# A minibinder against a PadR-family transcription regulator

The binder covers a surface built from helices, strands and loops of a bacterial protein containing a transcription regulator PadR N-terminal domain. Aromatic rings and prolines lie among charged side chains across this site.

Target sequence: MNKDNAIIQIKKGALEYCVLAVIAREENYGYQIVKILGEHGLITPEGTIYPLLARLKKDGLVTAAWRAPKQGSPRKYYRITDAGDAALKEFRLSWSDFAGSVDCVLLKNNRGA

Starting minibinder, 70 residues: DEREMINAILQLGRIYGLDPSYVQRLIDAVRNGDVAALKRLLAEHKRSPKSDEDVIDVLESFIEDVKEAQ

The target's helices present Tyr31, Tyr50 and Pro51, its strands carry Trp66, Arg75 and Lys76, and a loop supplies Ser73 and Pro74. Binder helix 4 spans the helical and strand regions, while helix 1 meets Trp66 and the loop.

All structures and binding changes described here are computed, not measured. Each round makes one edit to the best binder so far, called the template.

## 1. p.Gln11Gly

The p.Gln11Gly variant's predicted affinity is lower than the template's. Gln11, in binder helix 1, rests against target Pro74, and with glycine no reliable pose emerges. Glycine removes the side chain and tends to destabilize helices, either of which could explain the decline. Gln11 stays.

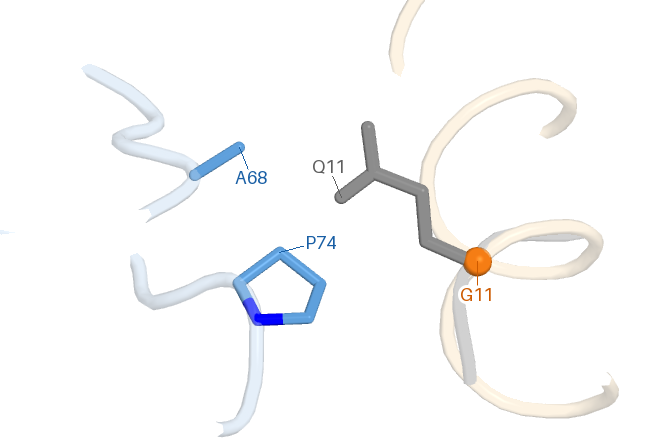
The p.Gln11Gly variant laid onto the earlier pose near target Ala68 and Pro74, with the old side chain gray, the new residue orange and target residues blue. Dashes in these pictures mark polar contacts in a single prediction; the discussion ignores those that don't recur across predictions.

## 2. p.Asp65Val

Modelled binding after p.Asp65Val is worse than that of the template. Asp65, in helix 4, lies against target Lys76 and forms a salt bridge with it. The variant cannot be placed with confidence, perhaps because valine offers the lysine no countercharge. The edit is dropped.

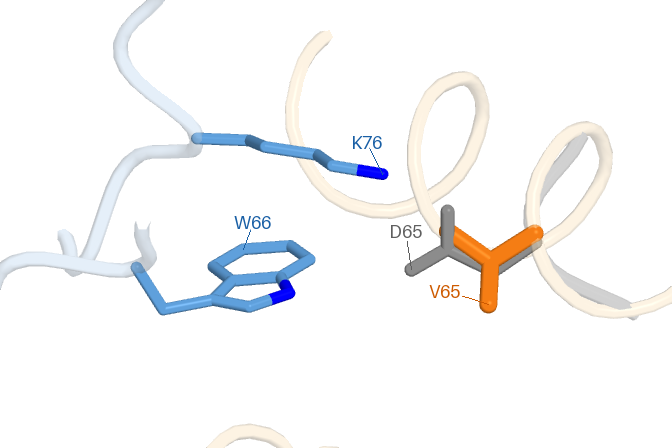
The p.Asp65Val variant laid onto the earlier pose, with target Trp66 and Lys76.

## 3. p.Glu53Ala

After p.Glu53Ala, the binder is predicted to hold the target far more tightly than the template does. Glu53, in helix 4, touches and hydrogen-bonds to target Tyr31. Alanine keeps the packing without the bond, and binder Ile15 gains contact with target Ser73. These changes hardly explain so large a gain, though a methyl group may fit beside the ring more easily than a carboxylate that must shed water. Ala53 enters the template.

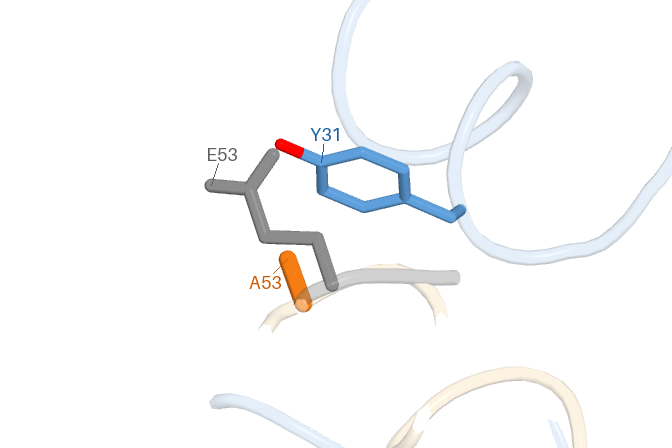
The p.Glu53Ala edit beside target Tyr31.

## 4. p.Asp54His

With p.Asp54His in place, the binder is expected to bind better than the template. Asp54, in helix 4, forms a salt bridge with target Arg75. Histidine still lies against that arginine and also reaches target Tyr31. Binder Asp57 loses its own bridge to Arg75 but now meets target Gly30 and hydrogen-bonds to its backbone. The broader packing and new bond apparently outweigh the lost ion pairs. His54 is carried forward.

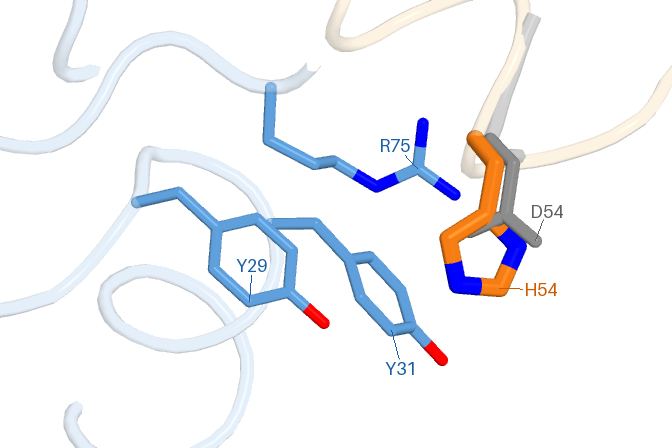
The p.Asp54His edit among target Tyr29, Tyr31 and Arg75.

## 5. p.Glu64Arg

For p.Glu64Arg, computed binding deteriorates sharply relative to the template. Glu64, in helix 4, lies across target Tyr50, Pro51 and Ala54, whereas arginine retains only Tyr50. Binder Asp57 and Ile15 also lose target Gly30 and Gly72, respectively. Helix 1 gains packing against target Trp66 and Pro74, but this seems too little to offset the poorer seating of helix 4. Glu64 stays.

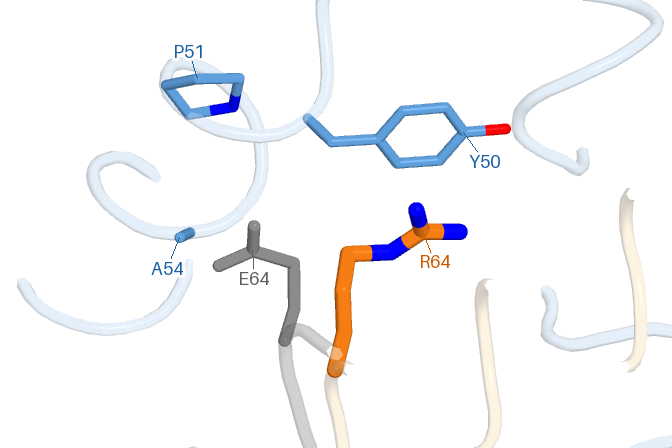
The p.Glu64Arg edit with target Tyr50, Pro51 and Ala54.

## 6. p.His54Val

The p.His54Val variant's predicted affinity is far below the template's. His54 contacts target Tyr31 and Arg75, and the variant has no dependable pose. Short, branched valine probably cannot span these side chains, and it is less at home in a helix. His54 is retained.

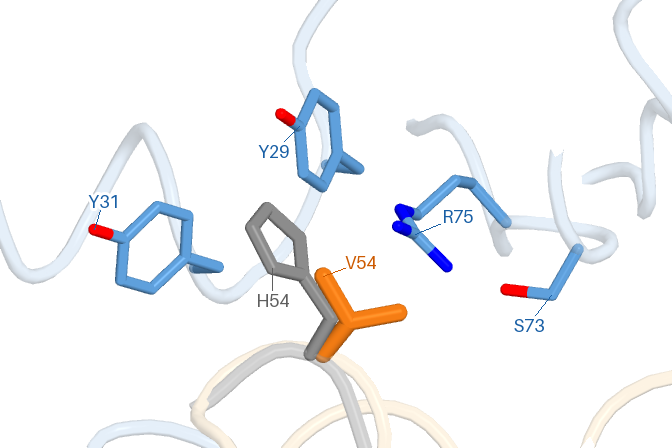
The p.His54Val variant laid onto the earlier pose, with target Tyr29, Tyr31, Ser73 and Arg75.

## 7. p.Glu64Trp

Modelled binding after p.Glu64Trp is weaker than the template's. Tryptophan touches target Tyr50, Pro51 and Ala54, just as glutamate does. Binder Leu12 gains target Pro74, while binder Ile15 loses target Gly72. The contacts give no clear reason for the decline, and the template keeps Glu64.

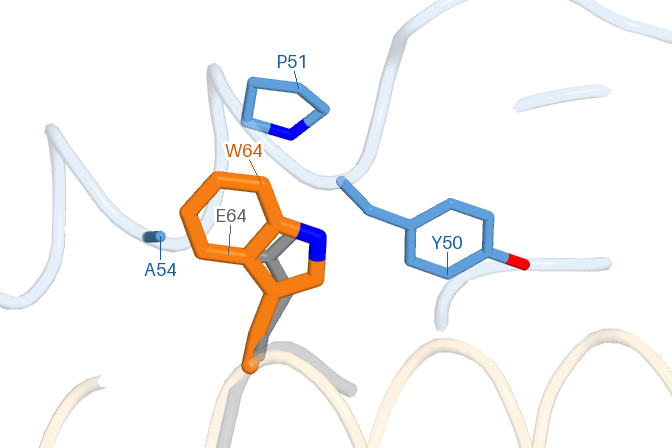
The p.Glu64Trp edit with target Tyr50, Pro51 and Ala54.

## 8. p.Ser61Phe

After p.Ser61Phe, the binder is predicted to hold the target far more loosely than the template does. Ser61, in helix 4, sits against target Trp66 and Lys76. With phenylalanine the binder's placement becomes uncertain, suggesting that a space suited to serine cannot accommodate a phenyl ring. Ser61 stays.

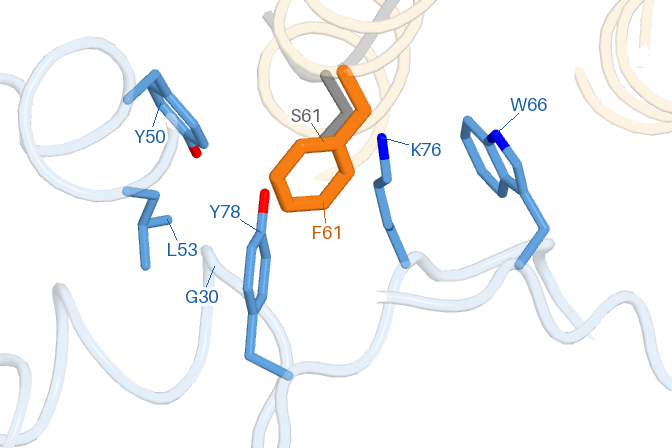
The p.Ser61Phe edit amid target residues including Tyr50, Trp66, Lys76 and Tyr78.

## 9. p.Glu68Arg

With p.Glu68Arg in place, the binder is expected to bind much worse than the template. Glu68, near the end of helix 4, forms a salt bridge with target Lys57. The variant yields no trustworthy pose, plausibly because reversing the charge turns attraction into repulsion. The edit is discarded.

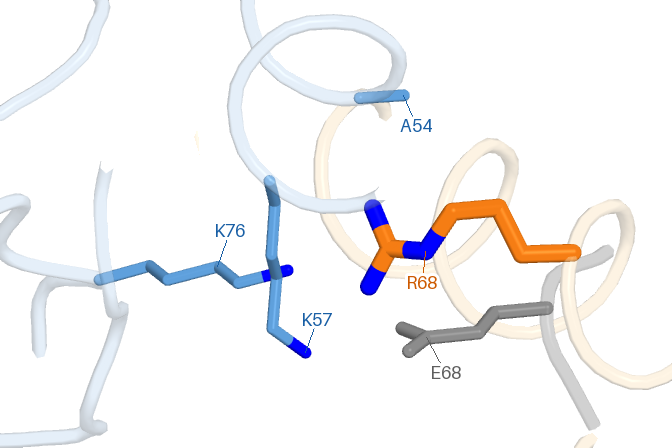
The p.Glu68Arg edit with target Ala54, Lys57 and Lys76.

## 10. p.Asp57Val

For p.Asp57Val, computed binding falls steeply relative to the template. Asp57, in helix 4, nestles against target Gly30, Tyr31 and Tyr50, hydrogen-bonding to Tyr50 and to the backbone of Gly30 and Tyr31. Valine's side chain can form no such bonds, which may be why no convincing complex results. Asp57 remains.

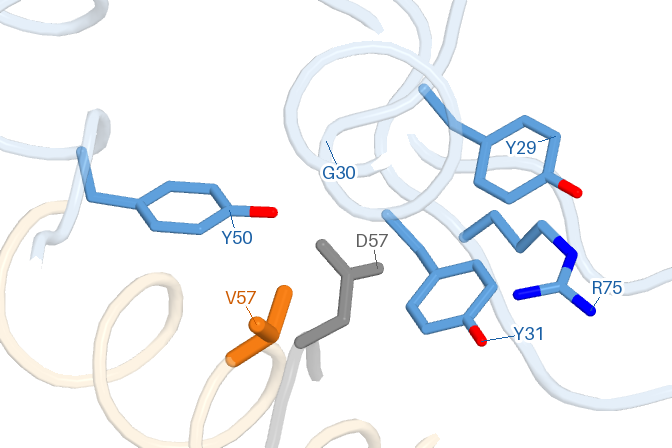
The p.Asp57Val edit amid target residues including Gly30, Tyr31 and Tyr50.

## 11. p.Asp65Trp

The p.Asp65Trp variant's predicted affinity is much lower than the template's. Binder Asp65 now hydrogen-bonds to target Trp66 as well as pairing with Lys76. The variant cannot be positioned reliably, and both the lost charge and the added bulk may contribute. The template is unchanged.

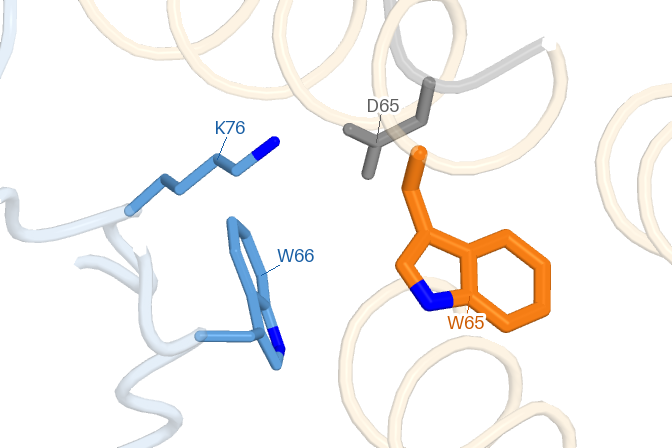
The p.Asp65Trp edit beside target Trp66 and Lys76.

## 12. p.Glu60Tyr

Modelled binding after p.Glu60Tyr is better than that of the template. Glu60, in helix 4, touches only target Tyr50, whereas tyrosine also covers Glu46 and Gly47. Binder His54 gains target Tyr29, although binder Ile15 loses target Gly72. The ring probably helps by covering more surface, and perhaps by removing a negative charge near the target's glutamate. Tyr60 joins the template.

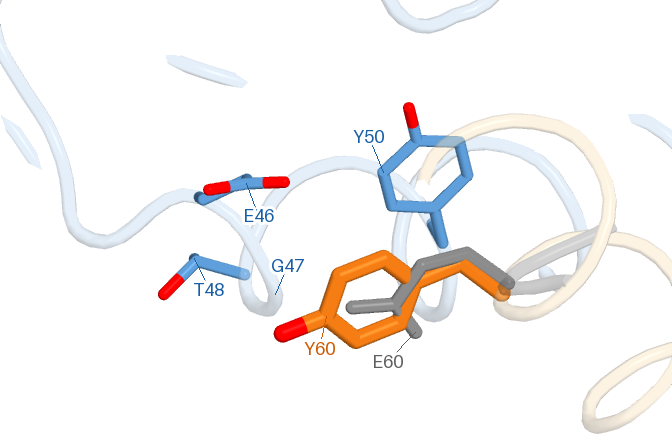
The p.Glu60Tyr edit with target Glu46, Gly47, Thr48 and Tyr50.

## 13. p.Val58Ile

After p.Val58Ile, the binder is predicted to grip the target more loosely than the template does. Val58, in helix 4, leans on target Trp66. Isoleucine keeps that contact and reaches target Pro74, but binder His54 parts from target Tyr29. The extra carbon may nudge the helix out of its preferred position. Val58 stays.

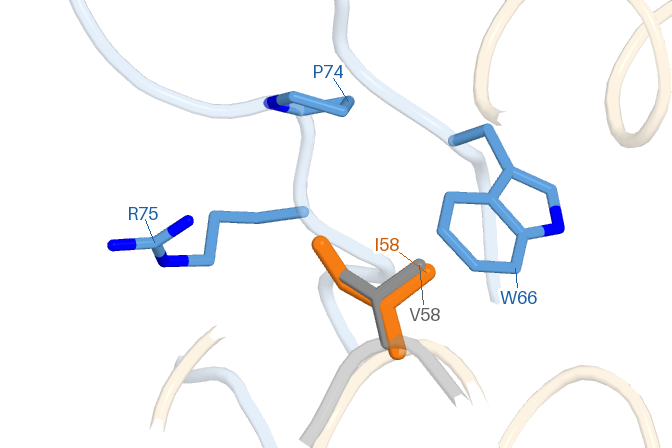
The p.Val58Ile edit with target Trp66, Pro74 and Arg75.

## 14. p.His54Glu

With p.His54Glu in place, the binder is expected to bind about as well as the template. His54 here touches target Tyr29, Tyr31 and Arg75, hydrogen-bonding to the arginine. Glutamate preserves the packing, hydrogen-bonds to Tyr29 and forms a salt bridge with Arg75. Binder Ile15 and Asp57 gain target Gly72 and Tyr29, respectively, while binder Tyr16 loses a hydrogen bond to target Ser73. Since the shorter aspartate and valine both fare worse than histidine, reach may matter more here than charge. His54 is kept.

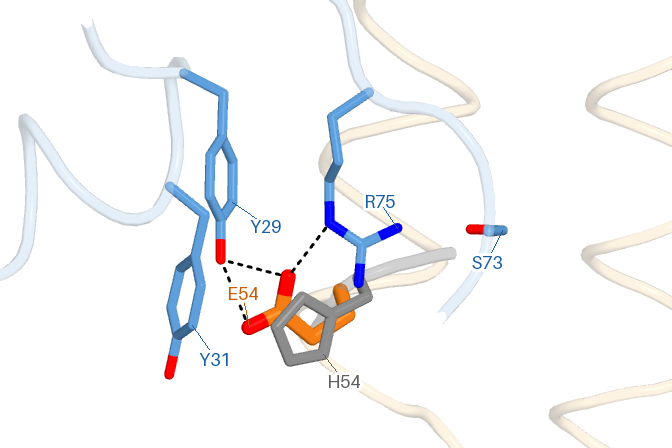
The p.His54Glu edit with target Tyr29, Tyr31, Ser73 and Arg75.

## 15. p.Asp65Glu

For p.Asp65Glu, computed binding improves on the template's. Both acids hydrogen-bond to target Trp66 and form a salt bridge with Lys76. The differences appear in helix 1, where binder Glu4 and Met5 gain contact with Trp66 and Ile15 leaves target Ser73. The longer side chain may preserve its polar bonds while letting the binder settle around the tryptophan. Glu65 is carried forward.

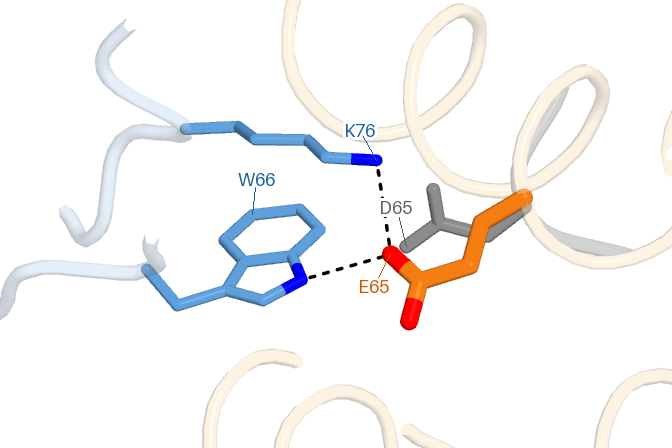
The p.Asp65Glu edit beside target Trp66 and Lys76.

## 16. p.Glu65Val

The p.Glu65Val variant's predicted affinity is far lower than the template's. Valine forfeits the hydrogen bond to target Trp66 and the salt bridge with Lys76, which it only grazes. Binder Asp57 gains target Gly30, while binder Tyr60 loses target Glu46. Together with the other edits at position 65, this points to a need for a carboxylate. Glu65 stays.

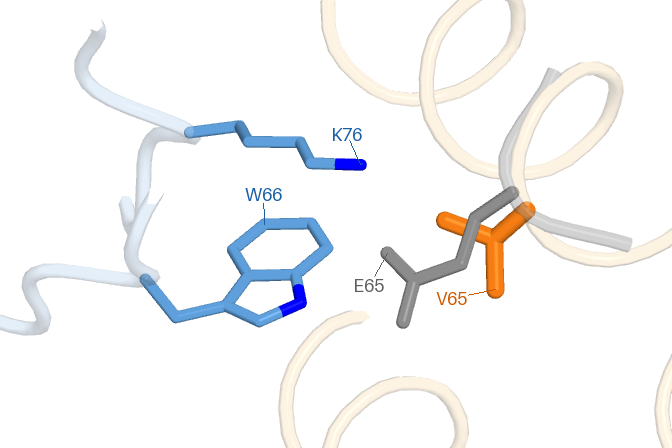
The p.Glu65Val edit beside target Trp66 and Lys76.

## The resulting design

The best design in the series carries p.Glu53Ala, p.Asp54His, p.Glu60Tyr and p.Asp65Glu, all in helix 4. It is predicted to bind far better than the starting design, with a confidently modelled interface.

Final sequence: DEREMINAILQLGRIYGLDPSYVQRLIDAVRNGDVAALKRLLAEHKRSPKSDAHVIDVLYSFIEEVKEAQ

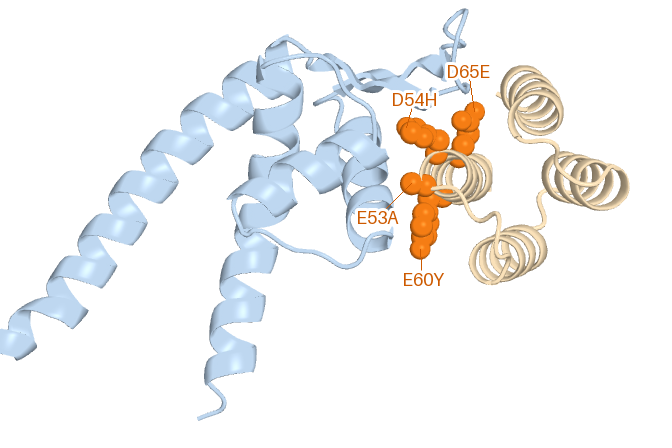
The whole final complex, with the target pale blue, the binder pale orange and side chains that differ from the start as orange spheres.

## What this target wants from a binder

The predictions favor an interface carried by binder helix 4, with acids at specific sites: Asp57 for the target's Tyr31 backbone and Tyr50, Glu65 in preference to aspartate for target Trp66 and Lys76, and Glu68 for target Lys57. Helix 1 adds packing around target Trp66 and Pro74, with glutamine preferred over glycine at binder position 11.

Against the target's tyrosines, they favor a small alanine at binder position 53, the reach of histidine or glutamate at 54, a tyrosine ring at 60, and glutamate over arginine or tryptophan at 64. Beside target Trp66, they favor the binder's compact Val58 and Ser61.

The changes to avoid, by these predictions, are added bulk at binder positions 58 and 61, valine at 54, hydrophobic replacements for the acids at 57 and 65, and charge reversal at 64 or 68.